User: The target is a RES domain-containing protein from Bacteroidota.

Target sequence: MLVYRVSKTQYANDLNGTGAKLFGGRWNHIDTPCIYTAESRSLAVLEYSVNVNIEFIPRALSICIFEIDEKSVKEIKQKKLPGDWQEIPAPYSTKDFGTKLLLKGTPIIKIPSIVIKDEFNYILNPNYLDKNFKLIEIKDFVYDLRVKNK

Starting binder: NKLKIAKELKKKLKNANEEELEEIARLVKENFYKPPKNLSEEDKEIFQLADEFFDIMFELIQGKSDFKKAKKQLKKILKKILKVLKKSQ

The two are predicted to dock like this:
């Protein structure tokens, strides 16, 4: 199964989860590294798009393509998520929830997207690189500015 | 407020170790990397400077750059942020 991440080209080969470690994310606390990916290229572009201003979209972007082992995926059904899981900014509860799963040694976490209902993101645990998932391709990506045209 | 924060971060950076630089990067993101609606030219400049700060931090954490060199570059960025904020006062 393939999953996708949009990133700056200069970071496309970072498999240590450096950004998530440094800043945290919805499903991880700072100092807990992980890699956020989406089930499709289009969802990956939308997830990237909600976090950037059109005027600051980097000139050099890539789509990172990962192959994941579906047997290693832990799917979290919506009813088991913290009740505030869709809040913006990301609540402490979701950071704590995802961090506990990562620290318990969960290789891959399937989480509902807050951007597109009924679509899913996959959080990759860097400790399972080349065991349960691998980076198979980095492709140059030209962002279509009409996506964020105001 | 943002001017005061930028002054404090520049002071903190002077003797910061790598862990303290990571904390400074988080404060830069919190205070200067928010993309507001209808950005002024000054907001755009500050956002670009914050983005540049993170590029240097990422290379440092990945072991791709020297700590002394990275710290010098980070100091320059905070000075530029301060200069922009003083112009907008």
């Amino acid at each position: 199964m393939l999953v996708y991440r949009v990133s700056k080209t200069q970071y496309a080969n970072d498999l240590n989860g450096t950004g998530a470690k440094l800043f945290g994310g919805r499903w991880n606390h700072i100092d807990t590294p992980c890699i956020y990916t989406a089930e499709s290229r289009s969802l990956a572009v939308l997830e990237y798009s909600v976090n950037v201003n059109i005027e600051f979209i980097p000139r050099a972007l890539s789509i990172c393509i990962f192959e994941i082992d579906e047997k290693s995926v832990k799917e979290i059904k919506q009813k088991k998520l913290p009740g505030d899981w869709q809040e913006i900014p990301a609540p402490y509860s979701t950071k704590d929830f995802g961090t506990k799963l990562l620290l318990k040694g969960t290789p891959i976490i399937k989480i509902p997207s807050i951007v597109i209902k009924d679509e899913f993101n996959y959080i990759l645990n860097p400790n399972y690189l080349d065991k349960n998932f691998k980076l198979i391709e980095i492709k140059d990506f030209v962002y279509d500015l009409r996506v964020k045209n105001k | 407020n943002k001017l005061k924060i930028a002054k404090e971060l520049k002071k903190k950076l002077k003797n910061a170790n790598e862990e303290e630089l990571e904390e400074i990067a988080r404060l830069v993101k919190e205070n200067f990397y928010k993309p507001p609606k209808n950005l002024s030219e000054e907001d755009k400049e500050i956002f670009q400077l914050a983005d540049e700060f993170f590029d240097i931090m990422f290379e440092l954490i990945q072991g791709k750059s020297d700590f002394k060199k990275a710290k010098k570059q980070l100091k320059k960025i905070l000075k530029k942020i301060l200069k922009v904020l003083k112009k907008s006062q």

Reply: All structures and binding effects here are computed, so however plausible, they remain predictions.

User: Any binding penalty from Ala25 to Asp, Asp55 to Ile and Gln62 to Met in the binder? Asp55 forms a salt bridge with target Lys8 and hydrogen bonds with target Gln10 and Tyr11. The other two only graze the target.

Reply: Yes, a large predicted penalty, with no reliable placement on the target. Isoleucine cannot make any of aspartate's polar bonds, a plausible cause, though the other substitutions may contribute.

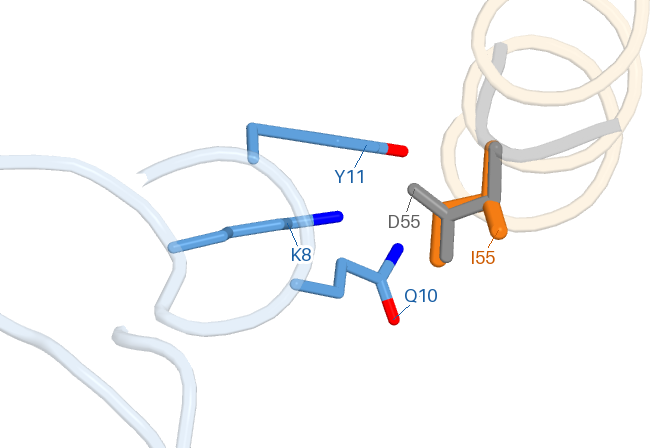
Asp55 to Ile, overlaid on the earlier pose near target Lys8, Gln10 and Tyr11, with the old side chain gray, the new orange and target residues blue. Here and below, any dashes link polar atoms that lie close in one sampled model; the discussion ignores those that don't recur across predictions.

User: Would Ala25 to Tyr, Arg26 to Met and Phe47 to Met hurt how it sticks? Ala25 brushes target Leu22 and Phe23, and Phe47 rests on target Phe56. Arg26 bonds to the target's Leu22 backbone, lies against its Ile30 and pairs with its Asp31.

Reply: Yes, they are predicted to hurt badly, leaving the pose uncertain. Methionine lacks arginine's charge and hydrogen-bond donors, and tyrosine may crowd alanine's small space.

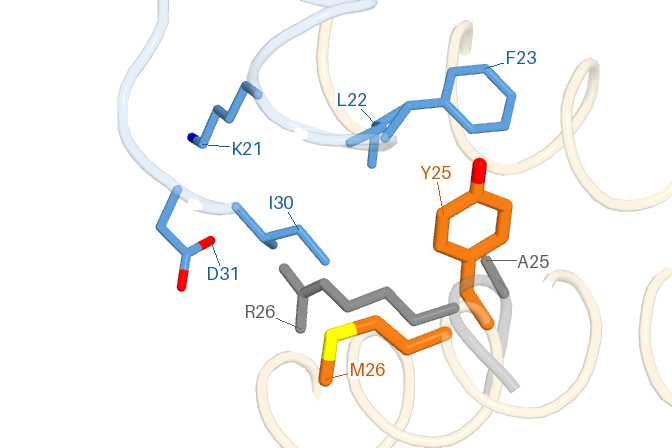
Arg26 to Met and Ala25 to Tyr near target Leu22, Phe23, Ile30 and Asp31.

User: Do Lys44 to Arg, Phe47 to Val and Asp55 to Phe reduce its hold? Lys44 pairs with target Glu55 and, like Phe47, touches target Phe56. Asp55 pairs with target Lys8.

Reply: Yes, the predicted hold is greatly reduced, and no dependable pose emerges. Arginine preserves the charge, so I suspect the shrunken side chain at 47 or the oily ring facing polar partners at 55.

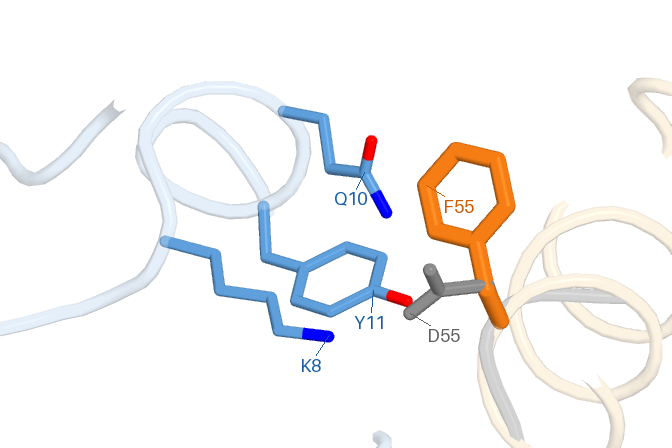
Asp55 to Phe, overlaid on the earlier pose beside target Lys8, Gln10 and Tyr11.

User: Any penalty from Arg26 to Tyr, Ile61 to Gln and Gln62 to Ala? Arg26 bonds to the target's Leu22 backbone and Asp31, Ile61 covers its Thr18 and Leu22, and Gln62 skims its Asp14 and Thr18.

Reply: Yes, a heavy one is predicted. Tyr26 only grazes target Ile30, Gln61 hydrogen-bonds to target Lys21, and Ala62 skims target Thr18. Binder Phe58 loses target Leu22 and Phe23, although other binder residues move onto them. The rearranged packing apparently cannot replace the original contacts.

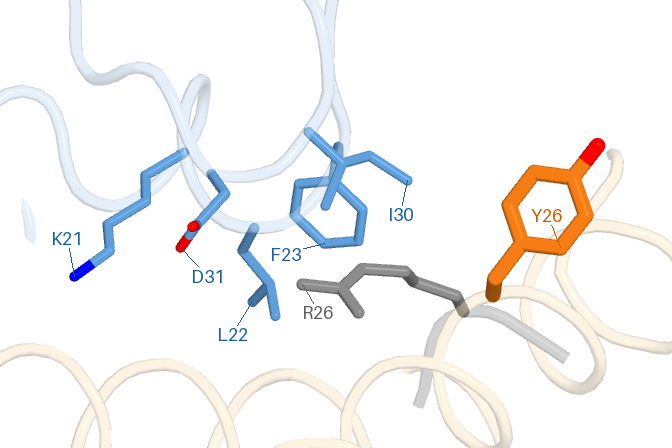
Arg26 to Tyr near target Leu22, Ile30 and Asp31.

User: Would Phe47 to Asp with Phe58 to Trp hurt? Phe47 meets target Phe56, while Phe58 nestles among target Tyr11, Thr18, Gly19, Leu22 and Phe23.

Reply: Yes, the modelled harm is severe, with no trustworthy pose. Aspartate puts a charge against an aromatic ring, and tryptophan may be too large for such an enclosed spot.

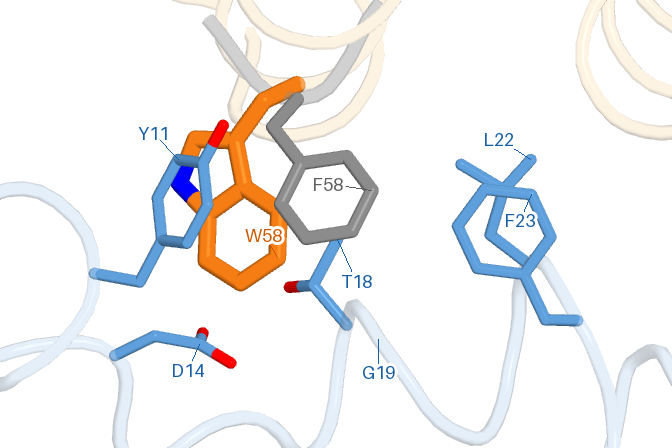
Phe58 to Trp among target Tyr11, Thr18, Gly19, Leu22 and Phe23.

User: Do Arg26 to Ile, Phe54 to Leu and Asp55 to Ala weaken the hold? Phe54 lies against target Phe23, while Arg26 and Asp55 form salt bridges with target Asp31 and Lys8, respectively.

Reply: Yes, the computed hold is much weaker, and the placement is unresolved. Two sets of polar bonds become impossible at once, so this says little about leucine at 54.

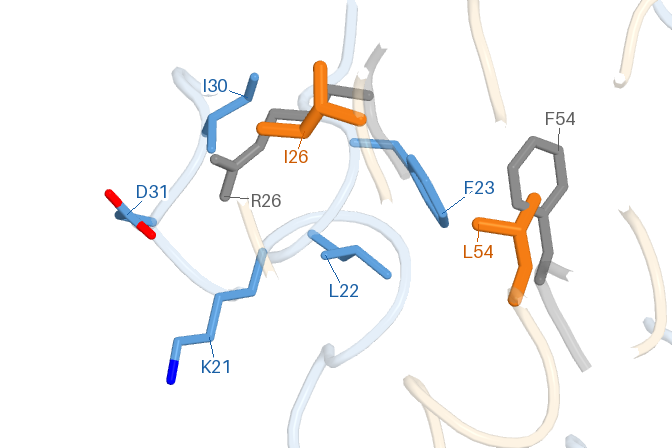
Arg26 to Ile and Phe54 to Leu near target Leu22, Phe23 and Asp31.

User: Any penalty from Arg26 to Leu with Phe54 to Tyr? The originals contact the target's Leu22, Ile30 and Asp31, and its Phe23, respectively.

Reply: Yes, a large predicted penalty, without a credible pose. Leucine cannot supply arginine's hydrogen bond, and tyrosine's hydroxyl may suit the nonpolar patch poorly.

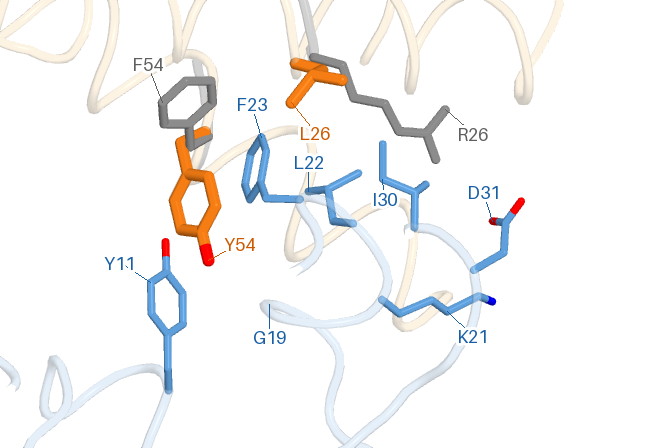
Arg26 to Leu and Phe54 to Tyr near target Leu22, Phe23 and Ile30.

User: Would just Lys44 to Arg and Asp55 to Phe hurt? The originals pair with target Glu55 and Lys8, respectively.

Reply: Yes, they are predicted to hurt greatly, again with no settled pose. The earlier setback therefore did not require valine at 47. Losing aspartate is the likelier cause, though it is not isolated.

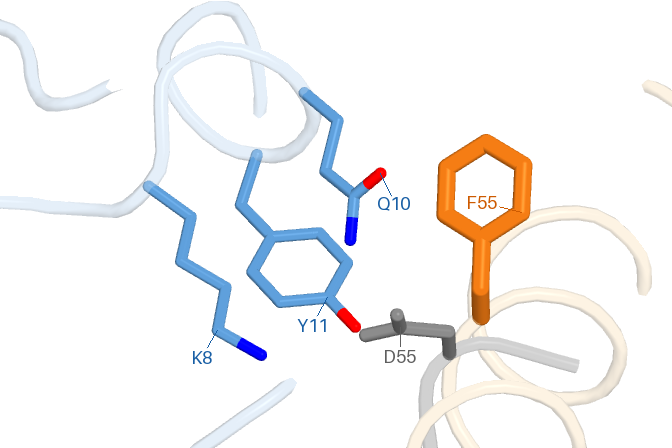
Asp55 to Phe beside target Lys8, Gln10 and Tyr11.

User: Do Glu22 to Ile, Lys29 to Ile and Asp51 to Glu reduce the hold? Binder Glu22 touches target Leu22 near the like-charged target Asp31, Lys29 lies on target Phe23, and Asp51 pairs with target Lys8.

Reply: Yes, the expected hold drops sharply, and the pose is unreliable. Any relief from charge repulsion is not enough. Isoleucine may lack lysine's reach, or the longer glutamate may misplace the salt bridge.

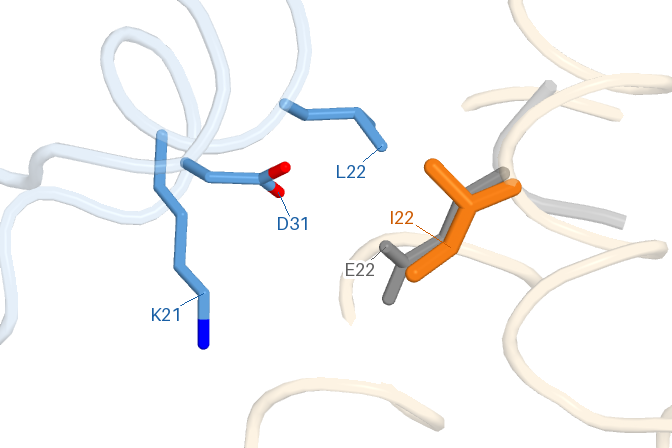
Glu22 to Ile near target Lys21, Leu22 and Asp31.

User: Any penalty from Pro35 to Leu with Phe47 to Tyr? Pro35, in a loop, touches target Asn53, and Phe47 touches target Phe56.

Reply: None; the prediction is a bonus, and this mutant replaces the starting design as the incumbent. Leu35 spreads across target Asn51, Val52 and Asn53, while Tyr47 stays on target Phe56. Leucine's longer reach probably adds packing, and tyrosine preserves a ring that methionine, valine and aspartate lacked. Neither earns the credit alone.

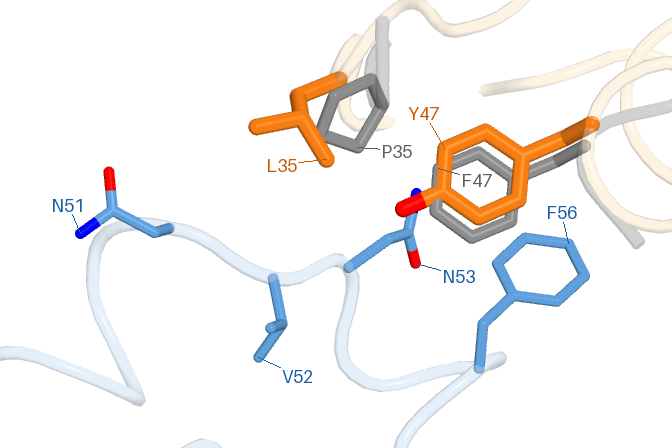
Pro35 to Leu and Phe47 to Tyr beside target Asn51, Val52, Asn53 and Phe56.

User: Would Phe58 to Val with Lys64 to Pro hurt the incumbent? Phe58 now contacts target Tyr11, Thr18 and Gly19, and Lys64 grazes target Gln10 and Asn13.

Reply: Yes, substantial harm is predicted. Val58 keeps only target Tyr11, and Pro64 makes no lasting contact, although binder Gln62 gains target Thr18. Valine probably underfills the site, and proline may distort the loop.

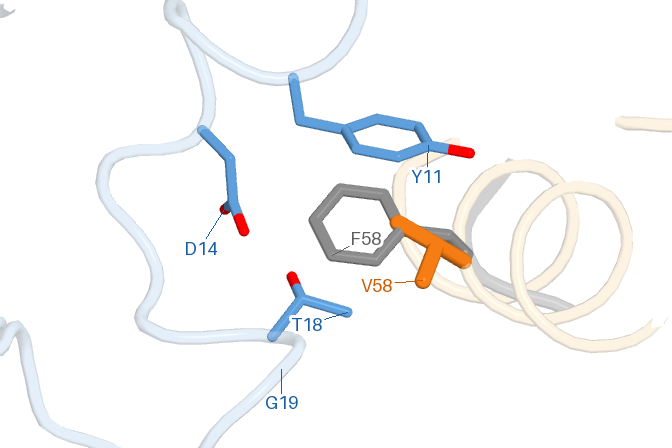
Phe58 to Val near target Tyr11, Thr18 and Gly19.

User: Do Leu39 to Lys and Asp55 to Glu loosen the hold? Leu39 rests on target Phe56, and Asp55 bonds to target Lys8 and Tyr11.

Reply: Yes, the modelled hold is far looser, with no convincing pose. Glutamate keeps the charge, so aspartate's shorter length may matter too. Alternatively, lysine may be a poor partner for the target's ring.

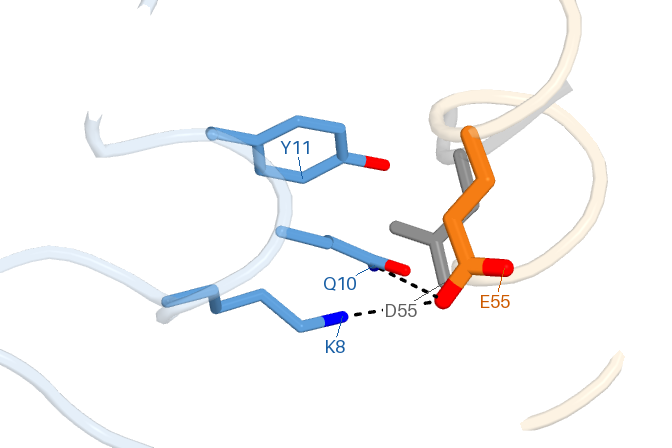
Asp55 to Glu beside target Lys8, Gln10 and Tyr11.

User: Any penalty from Arg26 to Gln with Met57 to Gln? Arg26 still engages the target's Leu22 backbone, Ile30 and Asp31, while Met57 just brushes its Leu22.

Reply: Yes, a steep one is predicted. Gln26 merely skims target Ile30. Gln57 takes up target Leu22 as binder Glu22 leaves it, and binder Lys29 and Tyr33 gain contacts with target Phe23. Polarity alone seems insufficient at 26, where arginine's long, charged side chain may be needed.

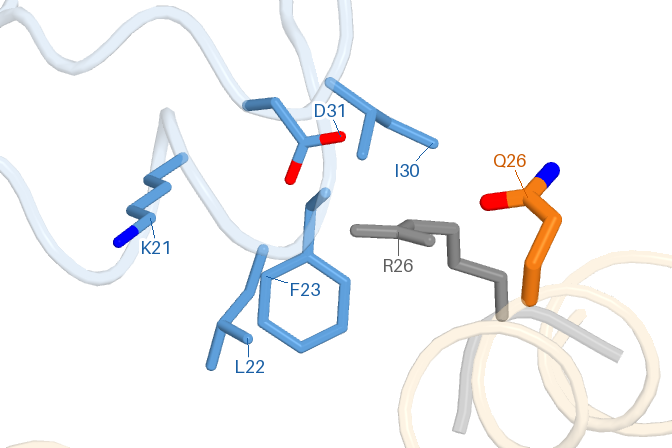
Arg26 to Gln near target Leu22, Ile30 and Asp31.

User: Would Phe58 to Lys with Lys64 to Leu hurt? Phe58 sits against target Tyr11, Thr18 and Gly19, and Lys64 lightly touches target Gln10 and Asn13.

Reply: Yes, they are expected to hurt badly, and the placement is indeterminate. Burying a charge where a ring sat is the likely problem.

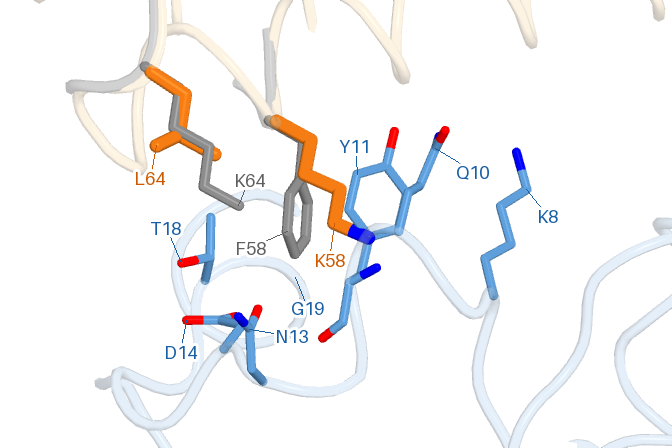
Phe58 to Lys and Lys64 to Leu, overlaid on the earlier pose near target Gln10, Tyr11, Asn13 and Thr18.

User: Do Leu39 to Tyr, Phe54 to Ile and Gln62 to Arg reduce the hold? The originals touch target Phe56, Phe23 and Asp14, respectively.

Reply: No, the predicted hold becomes firmer, and this mutant is the new incumbent. Tyr39 and Ile54 keep their predecessors' partners. Arg62 lies on target Tyr11 and hydrogen-bonds to the target's Asn13 and Gln10 backbone. Binder Tyr47 trades target Phe56 for target Ile57 and a bond to the target's Asn53 backbone. Binder Arg26 gains target Phe23 but loses its salt bridge, and binder Phe58 leaves target Thr18. The new hydrogen bonds plausibly help, though no substitution is isolated.

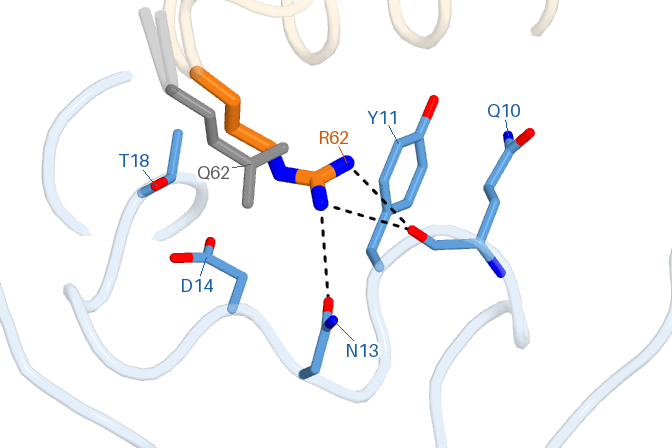
Gln62 to Arg near target Gln10, Tyr11, Asn13 and Asp14.

User: Any penalty from Glu22 to Arg with Lys44 to Tyr? Binder Glu22 touches target Leu22 near target Asp31, and Lys44 lies on target Phe56.

Reply: Yes, a large predicted penalty. Both retain their packing partners, but Arg22 sits near the positive target Lys21, exchanging one repulsion for another. Despite gains elsewhere, binder Tyr47 and Gln48 lose their bonds to the target backbone, which may add to the cost.

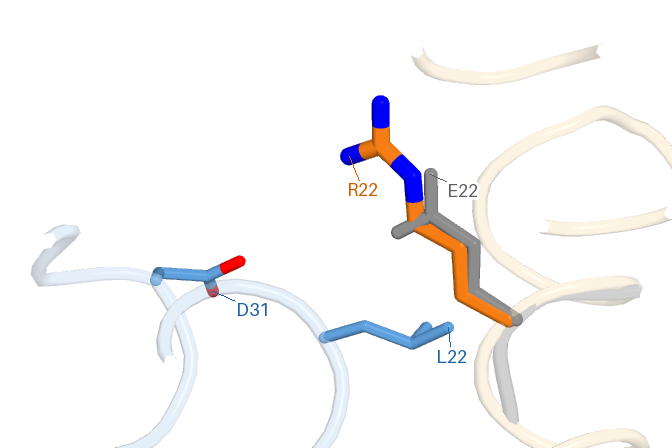
Glu22 to Arg near target Leu22 and Asp31.

User: Would Gln48 to Arg with Ile54 to Met hurt? Gln48 hydrogen-bonds to the target's Phe56 backbone, and Ile54 touches its Phe23.

Reply: Yes, they are predicted to hurt, though more moderately. Arg48 rests on target Phe56 without that bond, and Met54 stays on target Phe23. Binder Tyr39 and Lys44 engage target Glu55, but Tyr39 leaves target Phe56 and binder Tyr47 loses target Asn53. The missing backbone bonds probably outweigh the gains.

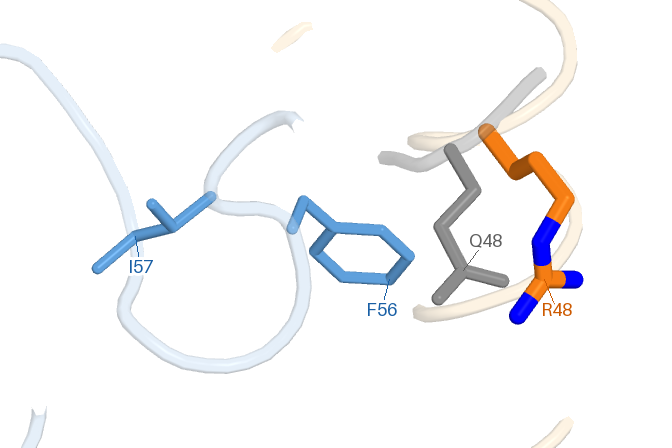
Gln48 to Arg beside target Phe56 and Ile57.

User: Which design is best overall?

Reply: The incumbent, carrying Pro35 to Leu, Leu39 to Tyr, Phe47 to Tyr, Phe54 to Ile and Gln62 to Arg. It is predicted to bind far better than the start, with a confidently modelled interface.

Final binder: NKLKIAKELKKKLKNANEEELEEIARLVKENFYKLPKNYSEEDKEIYQLADEFIDIMFELIRGKSDFKKAKKQLKKILKKILKVLKKSQ

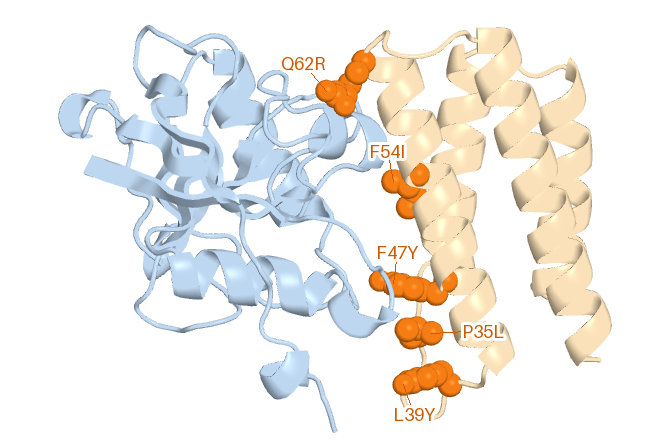
The final complex, with the target pale blue, the binder pale orange and side chains that differ from the start as orange spheres.

User: What does this target want from a binder?

Reply: Every mutant combines substitutions, so individual preferences are inferences. The predictions favor nonpolar cover for the target's Thr18 to Phe23 stretch, from binder Phe58, Ile54 and Ile61. They favor short acids, binder Asp51 and Asp55, facing target Lys8, with Asp55 also bonding to target Tyr11. Binder Arg62 suits the neighboring target Gln10 and Asn13. Binder Arg26 appears valuable for its bond to the target's Leu22 backbone and its packing, since its salt bridge is dispensable.

Around target Asn53, Phe56 and Ile57, the predictions favor packing from binder Leu35, Tyr39 and Tyr47, plus hydrogen bonds from binder Tyr47 and Gln48 to the target backbone.

They argue against replacing binder Arg26, Asp55 or Phe58, even with similar residues, removing the ring at binder position 47, or putting a positive charge at binder position 22, near target Lys21.